Mutating a minibinder against N-alpha-acetyltransferase 40

The target is N-alpha-acetyltransferase 40 from Vibrio ishigakensis.

Target sequence: MTFEPITQDEWPQIFAIYKQALFEHVKAVFGWDEAFQKQRLAQEYDQKWFHWLYHSRDKVGLVCFKPTAHSLHLHLLILLPDYQEQGLGKGVMQLIERLALESQKTSVTLSSFTRNQSAIRFYQKLNYQITEQDSDFISMQKLISD

Starting binder, 74 residues: MVRKKLRELMRPIRRYLREMRQELREIEDSGDLSDDEVARHLEEIAEDAEAFMQVVEQQLESIIRLAREEARRQ

Backbone model:
Amino acid sequence: MTFEPITQDEWPQIFAIYKQALFEHVKAVFGWDEAFQKQRLAQEYDQKWFHWLYHSRDKVGLVCFKPTAHSLHLHLLILLPDYQEQGLGKGVMQLIERLALESQKTSVTLSSFTRNQSAIRFYQKLNYQITEQDSDFISMQKLISD
Amino acid sequence: MVRKKLRELMRPIRRYLREMRQELREIEDSGDLSDDEVARHLEEIAEDAEAFMQVVEQQLESIIRLAREEARRQ
Repeated sequence: MTFEPITQDEWPQIFAIYKQALFEHVKAVFGWDEAFQKQRLAQEYDQKWFHWLYHSRDKVGLVCFKPTAHSLHLHLLILLPDYQEQGLGKGVMQLIERLALESQKTSVTLSSFTRNQSAIRFYQKLNYQITEQDSDFISMQKLISD
Repeated sequence: MVRKKLRELMRPIRRYLREMRQELREIEDSGDLSDDEVARHLEEIAEDAEAFMQVVEQQLESIIRLAREEARRQ
């Protein structure tokens, strides 16, 4: 399983994938104004943080991660519909954790919407722990040094 | 409608500030970064903050226009 950086001309596809995967959560928490959400995605996230996820030569998903001073921060993990519920999520997180270690980071961090309990349970099964929580957002972390 | 859009703007702001604070805390707590490394990380954070503030400003302009339209209808 590998990551491949997106190219600049692929950016419109990224918003479509983001909307398909996250519309119900984003609508529930932020509300959905399409122009606002396009602008927020484009300006809040740098294109260089986005990668295609490949498994056995298939493009199976999209990831967005940002290196910080001591961590690799996962903004988005999206599996395309045809590749969901096949156990690929664990393999993706293992790849992210290996990349963080190779990049001399001491942790992997992420945020999830509080309402998205299935994502939170998924990360907890992978030994991510809650570090901060409010009514809308949960921050989670896994230490990977050593 | 105006107040609903204002509430919907406040949540992305809160999420952004939480993430920025976490990044700044990592830099504050680091003993292993040189001054040049700290400056590079801070420059990236500042660029991200400028981009995010443009989003907030444009959405505020949209909400202001809506509020003025509602005031004229009353």

Every structure and binding change described here is a computer prediction, not an observation.

Problem. In the binder's first helix, Arg18 forms salt bridges with the target's Glu132 and Asp134, hydrogen-bonds to Ser139 and rests against Phe137. Is Arg18→Phe predicted to compromise binding?

Solution. Yes, and the variant cannot be placed reliably on the target. An oily ring probably suits this acidic patch poorly. The starting binder stays.

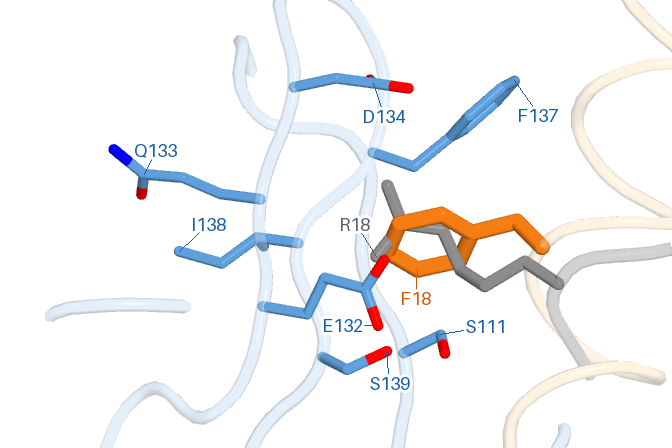
Arg18→Phe near the target's Glu132, Asp134 and Phe137, with the old side chain gray, the new one orange and target residues blue. Each close-up shows one of several predicted models, with close polar atoms joined by dashes; the text counts only contacts that most of the models share.

Problem. Binder Glu23 pairs with the target's Lys66 and touches Thr68, while binder Ile27 grazes Ala69. How do Glu23→Asp and Ile27→Trp together change affinity?

Solution. Predicted affinity falls sharply, with no dependable binding position, so both are dropped. Aspartate may fall short of Lys66, or tryptophan may crowd the loop.

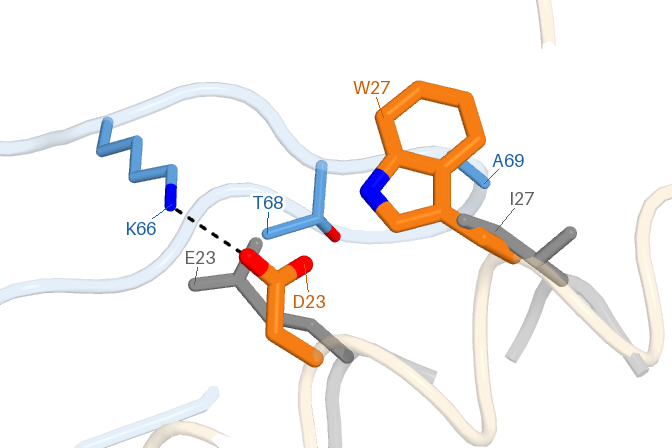
Glu23→Asp and Ile27→Trp beside the target's Lys66, Thr68 and Ala69.

Problem. Binder Glu19 lies near the target's like-charged Glu44, and Leu33, in the binder's loop, brushes the target's Ala69. With Glu19→Ile and Leu33→Lys, is binding tighter or looser?

Solution. Looser, by prediction, and neither is kept. The modelled arrangement is too uncertain for contacts to explain the loss.

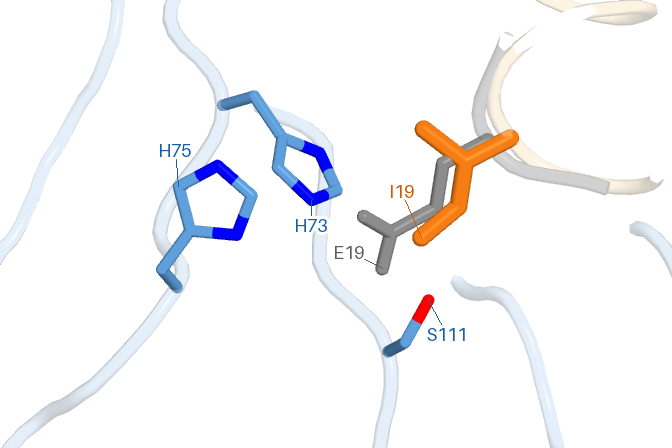
Glu19→Ile, laid onto the earlier design's pose, near the target's His73, His75 and Ser111.

Problem. Binder Lys5 pairs with the target's Asp33, and binder Arg18 with Glu132 and Asp134. Do Lys5→Ala and Arg18→Gly compromise predicted binding?

Solution. Severely, leaving no trustworthy model of the complex, and both are discarded. Two charged side chains vanish and glycine tends to loosen helices, but the blame cannot be divided.

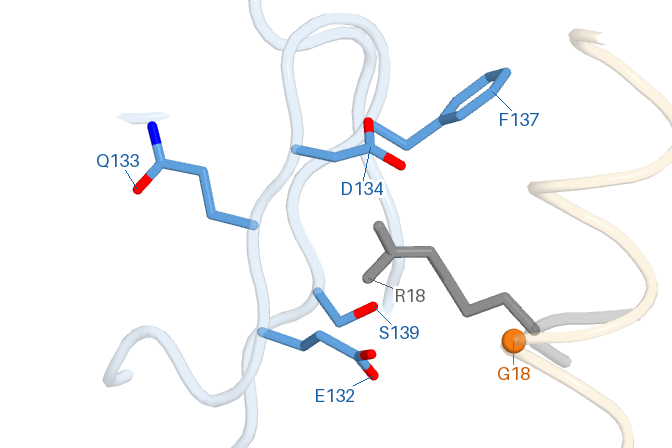
Arg18→Gly near the target's Glu132, Asp134 and Ser139.

Problem. Binder Arg18 still holds its salt bridges to the target's Glu132 and Asp134. How does Arg18→Asn change affinity?

Solution. It raises predicted affinity, giving the best design so far. Asn18 makes just a hydrogen bond to the target's Asp134, so the contacts do not explain the gain. Set beside phenylalanine, it suggests that polarity matters more here than charge.

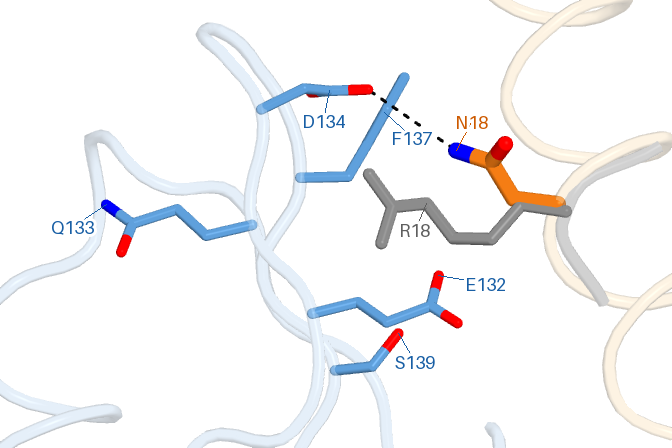
Arg18→Asn near the target's Glu132, Asp134 and Phe137.

Problem. Binder Glu19 now skims the target's His73, His75 and Ser111, while Gln59, in the binder's second helix, leans on the target's Phe36. Do Glu19→Gln and Gln59→Arg make binding tighter or looser?

Solution. Tighter, the model predicts, and both are kept. Gln19 stays lightly against the histidines. Arg59 retains Phe36 and adds a salt bridge to the target's Asp33, which binder Lys5 gives up. Binder Asn18 loses its hydrogen bond, and binder Pro12 leaves the target's Arg40. Either mutation could account for the gain.

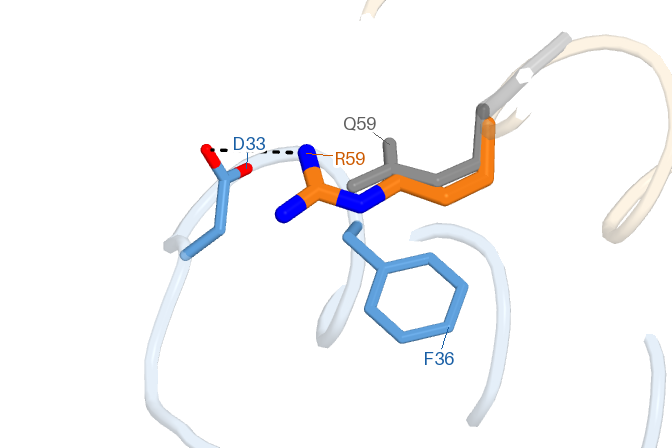
Gln59→Arg beside the target's Asp33 and Phe36.

Problem. Tyr16, in the binder's first helix, has no lasting contact with the target. Does Tyr16→Phe compromise binding?

Solution. No, it strengthens predicted binding and is carried forward. Phe16 only brushes the target's Glu44, too little to explain why losing a hydroxyl helps.

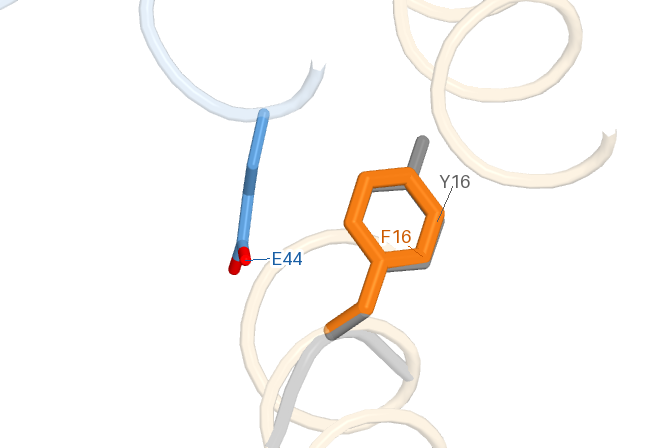
Tyr16→Phe near the target's Glu44.

Problem. Binder Arg14 forms salt bridges with the target's Asp134 and Asp136. What does Arg14→Trp do to affinity?

Solution. Predicted affinity drops steeply, the binding position becomes uncertain, and arginine stays. This acidic loop probably needs a positive partner, which a bulky neutral ring cannot be.

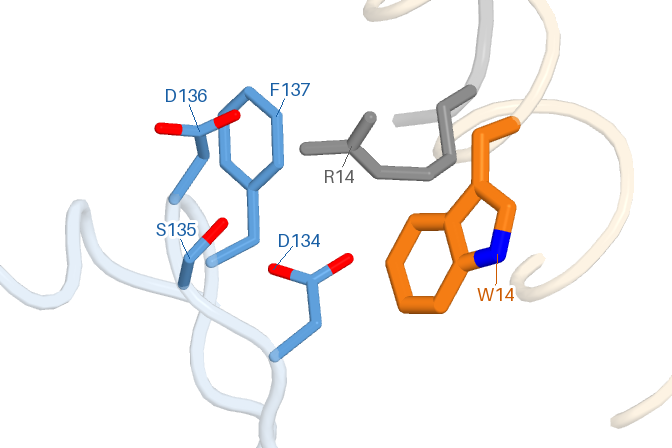
Arg14→Trp beside the target's Asp134, Asp136 and Phe137.

Problem. Binder Arg59 touches the target's Phe36 and pairs with Asp33. Does the Arg59→His variant bind more tightly or more loosely than the best design so far?

Solution. More loosely, as computed, so it is set aside. His59 keeps Phe36 but loses Asp33, although binder Lys5 regains that partner. Histidine, shorter and mostly neutral, seems unable to serve both target residues.

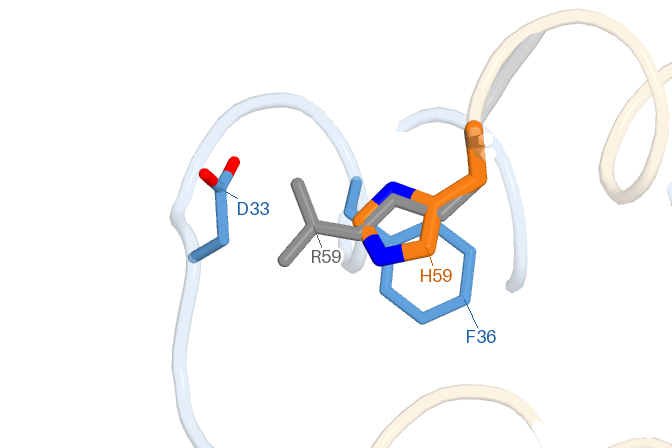
Arg59→His beside the target's Asp33 and Phe36.

Problem. Binder Arg11 lies against the target's Val29 and Phe30, hydrogen-bonds to the Val29 backbone and pairs with Asp136. Does Arg11→Lys compromise binding?

Solution. No, predicted binding is intact, though without a gain arginine stays. Lys11 loses the hydrogen bond but keeps the rest, suggesting that a long, positive side chain is enough.

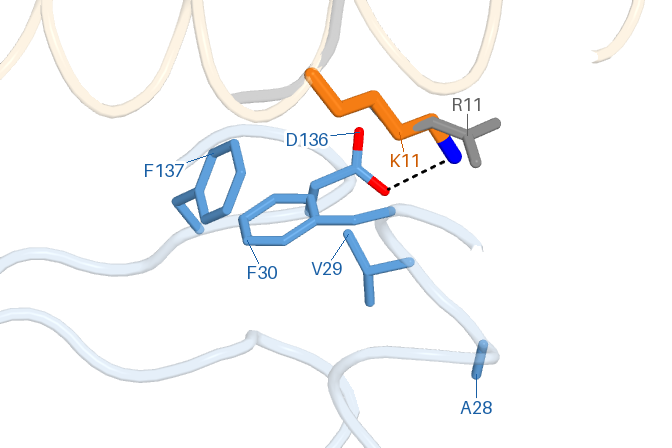
Arg11→Lys near the target's Val29, Phe30 and Asp136.

Problem. Binder Glu8 rests on the target's Phe30 and Gly31, and binder Asp48 pairs with the target's Lys66. How do Glu8→Asp and Asp48→Glu change affinity?

Solution. Predicted affinity hardly moves, and neither is adopted. Both keep their partners. Glu48 also reaches the target's Trp49, while binder Gln58 loses some contact with the target's Gln39. Either acid's length seems acceptable.

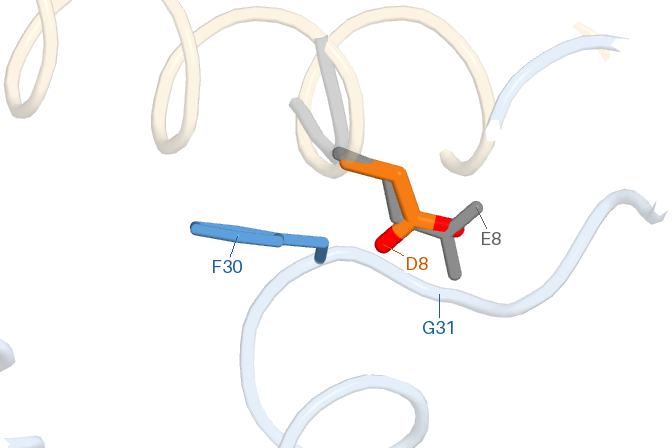
Glu8→Asp beside the target's Phe30 and Gly31.

Problem. Binder Arg21 pairs with the target's Glu132, and binder Arg59 spans Asp33 and Phe36. Do Arg21→Met and Arg59→Lys tighten or loosen binding?

Solution. They loosen it in the prediction, so both arginines remain. Met21 finds no regular partner, whereas Lys59 keeps its salt bridge and Phe36, and binder Pro12 regains the target's Arg40. The lost bridge to Glu132 is a plausible cause, but neither mutation is tested alone.

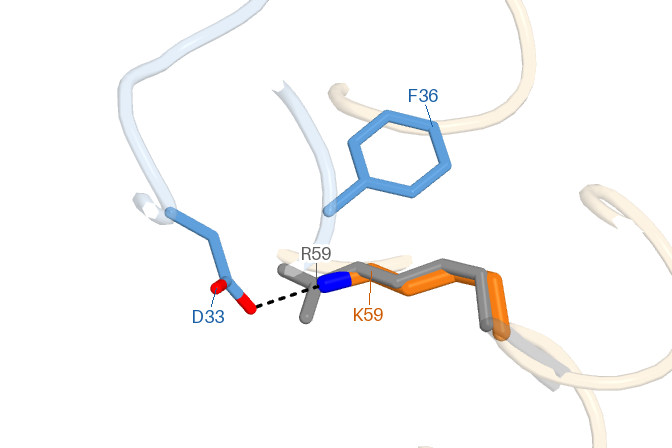
Arg59→Lys beside the target's Asp33 and Phe36.

Problem. Binder Asn18 now only grazes the target's Asp134 and Phe137. Does the reversal Asn18→Arg compromise binding?

Solution. No, predicted binding is about the same, and asparagine stays. Arg18 bridges to the target's Glu132 and Asp134 and hydrogen-bonds to the Phe137 backbone, while binder Pro12 leaves the target's Phe36. Exposed salt bridges may barely repay the cost of shedding water.

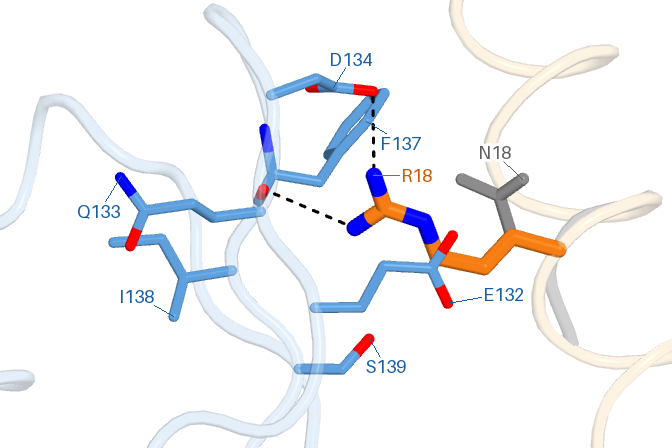
Asn18→Arg near the target's Glu132, Asp134 and Phe137.

Problem. Binder Gln22 skims the target's Glu132, and binder Asn18 sits lightly by Asp134 and Phe137. How do Asn18→Arg and Gln22→Phe together change affinity?

Solution. Predicted affinity rises, making this the best design so far. Arg18 touches the target's Glu132 and pairs with Asp134, and Phe22 settles on Thr109. Elsewhere the binder's Arg11, Glu26 and Asp48 gain contacts, while its Pro12 again leaves the target's Phe36. Since Asn18→Arg alone was neutral in the previous step, Phe22 probably makes the difference, perhaps by covering the target's strand surface.

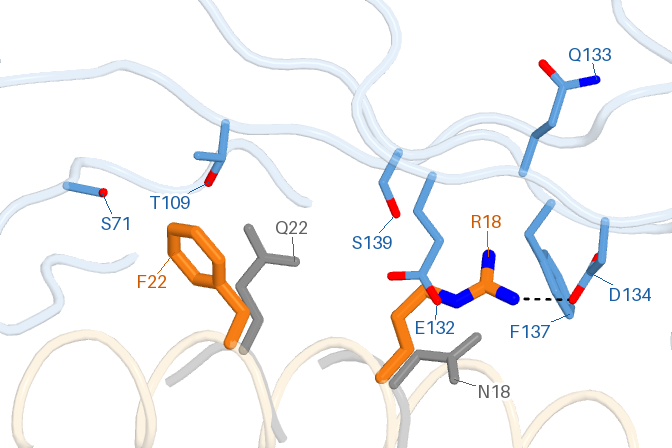
Asn18→Arg and Gln22→Phe near the target's Thr109, Glu132 and Asp134.

Problem. Binder Arg11 contacts the target's Val29, Phe30, Asp136 and now Phe137, and binder Pro12 touches Phe30. With Arg11→Lys and Pro12→Tyr, is binding tighter or looser?

Solution. Neither, by prediction, and the pair is not kept. Lys11 preserves arginine's contacts. Tyr12 lies against the target's Phe30, Phe36 and Arg40 and hydrogen-bonds to Gln37 and Arg40. The binder's Glu8, Leu9 and Arg15 each lose a contact, which may cancel the benefit.

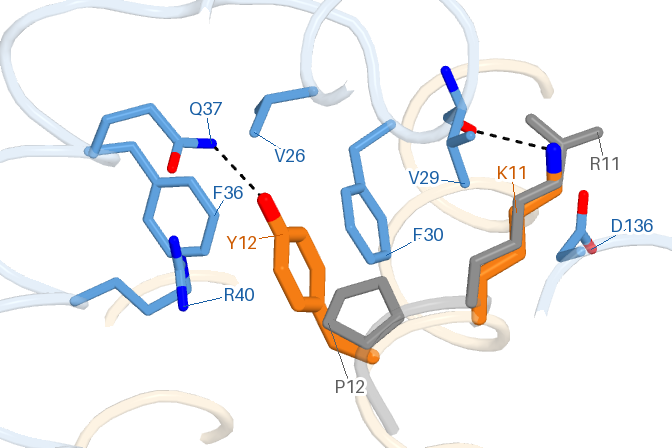
Arg11→Lys and Pro12→Tyr near the target's Phe30, Phe36, Arg40 and Asp136.

Problem. Binder Arg11 still lies between the target's Val29, Phe30, Asp136 and Phe137. Does Arg11→Lys alone compromise binding in this design?

Solution. No, predicted binding holds level, and arginine is retained. Only the hydrogen bond to the target's Val29 backbone goes, so it again looks dispensable.

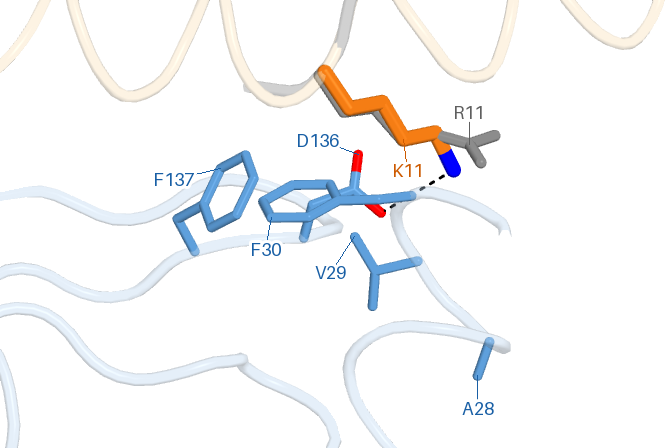
Arg11→Lys near the target's Val29, Asp136 and Phe137.

Problem. Binder Glu8 touches the target's Phe30 and Gly31, next to binder Arg11 on Val29 and Asp136. How do Glu8→Asn and Arg11→Lys change affinity?

Solution. Predicted affinity is about unchanged, and neither is adopted. Asn8 trades the target's Gly31 for a hydrogen bond to the Phe30 backbone, and Lys11 keeps all of arginine's contacts. Position 8 apparently needs no charge.

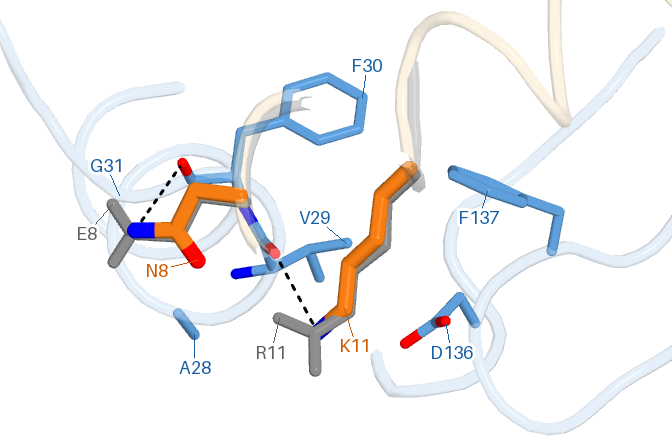
Glu8→Asn and Arg11→Lys near the target's Val29, Phe30, Gly31 and Asp136.

Problem. Glu47, in the binder's second helix, makes no consistent target contact. Does Glu47→Lys make binding tighter or looser?

Solution. Neither, in the model, so glutamate stays. Lys47 pairs with the target's Asp46 but also approaches the target's Lys48, and attraction and repulsion may offset each other.

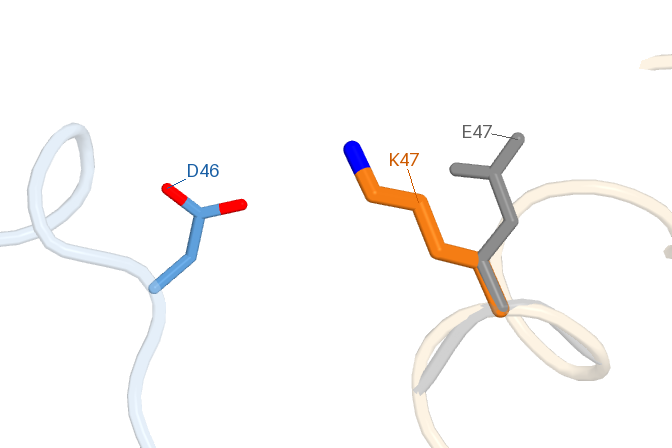
Glu47→Lys near the target's Asp46.

The best design overall carries Tyr16→Phe, Glu19→Gln, Gln22→Phe and Gln59→Arg, with position 18 back at arginine. It is predicted to bind far better than the starting binder, with a confidently modelled interface.

Final sequence: MVRKKLRELMRPIRRFLRQMRFELREIEDSGDLSDDEVARHLEEIAEDAEAFMQVVEQRLESIIRLAREEARRQ

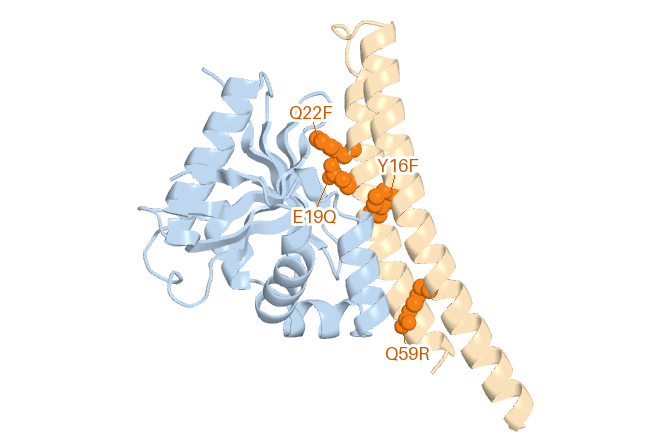
The final complex, with the target pale blue, the binder pale orange and side chains that differ from the start as orange spheres.

The predictions favor positive binder side chains along the target's acidic stretch from Glu132 to Asp136: arginine at 14, arginine or lysine at 11, and probably arginine at 21. Binder position 18 accepts arginine or asparagine. Phenylalanine is favored at 22, against the target's Thr109, and at 16 for unclear reasons. Arginine at 59 suits the target's Asp33 and Phe36. Gln19, which finally hydrogen-bonds to the target's His73, is never tested alone.

The modelled interface also uses binder Glu23 and Asp48 against the target's Lys66, and the unmutated Arg15, Glu26 and Val55, which meet the target's Glu44, its Thr68 to Ser71 stretch and its helix around Phe36, respectively. Binder positions 8, 12 and 47 appear tolerant.

The predictions disfavor tryptophan at 14, phenylalanine at 18 and histidine at 59. They also disfavor, though only as tested pairs, Asp23 with Trp27, Ile19 with Lys33, Ala5 with Gly18, and Met21 with Lys59. Extra contacts alone do not ensure better predicted binding.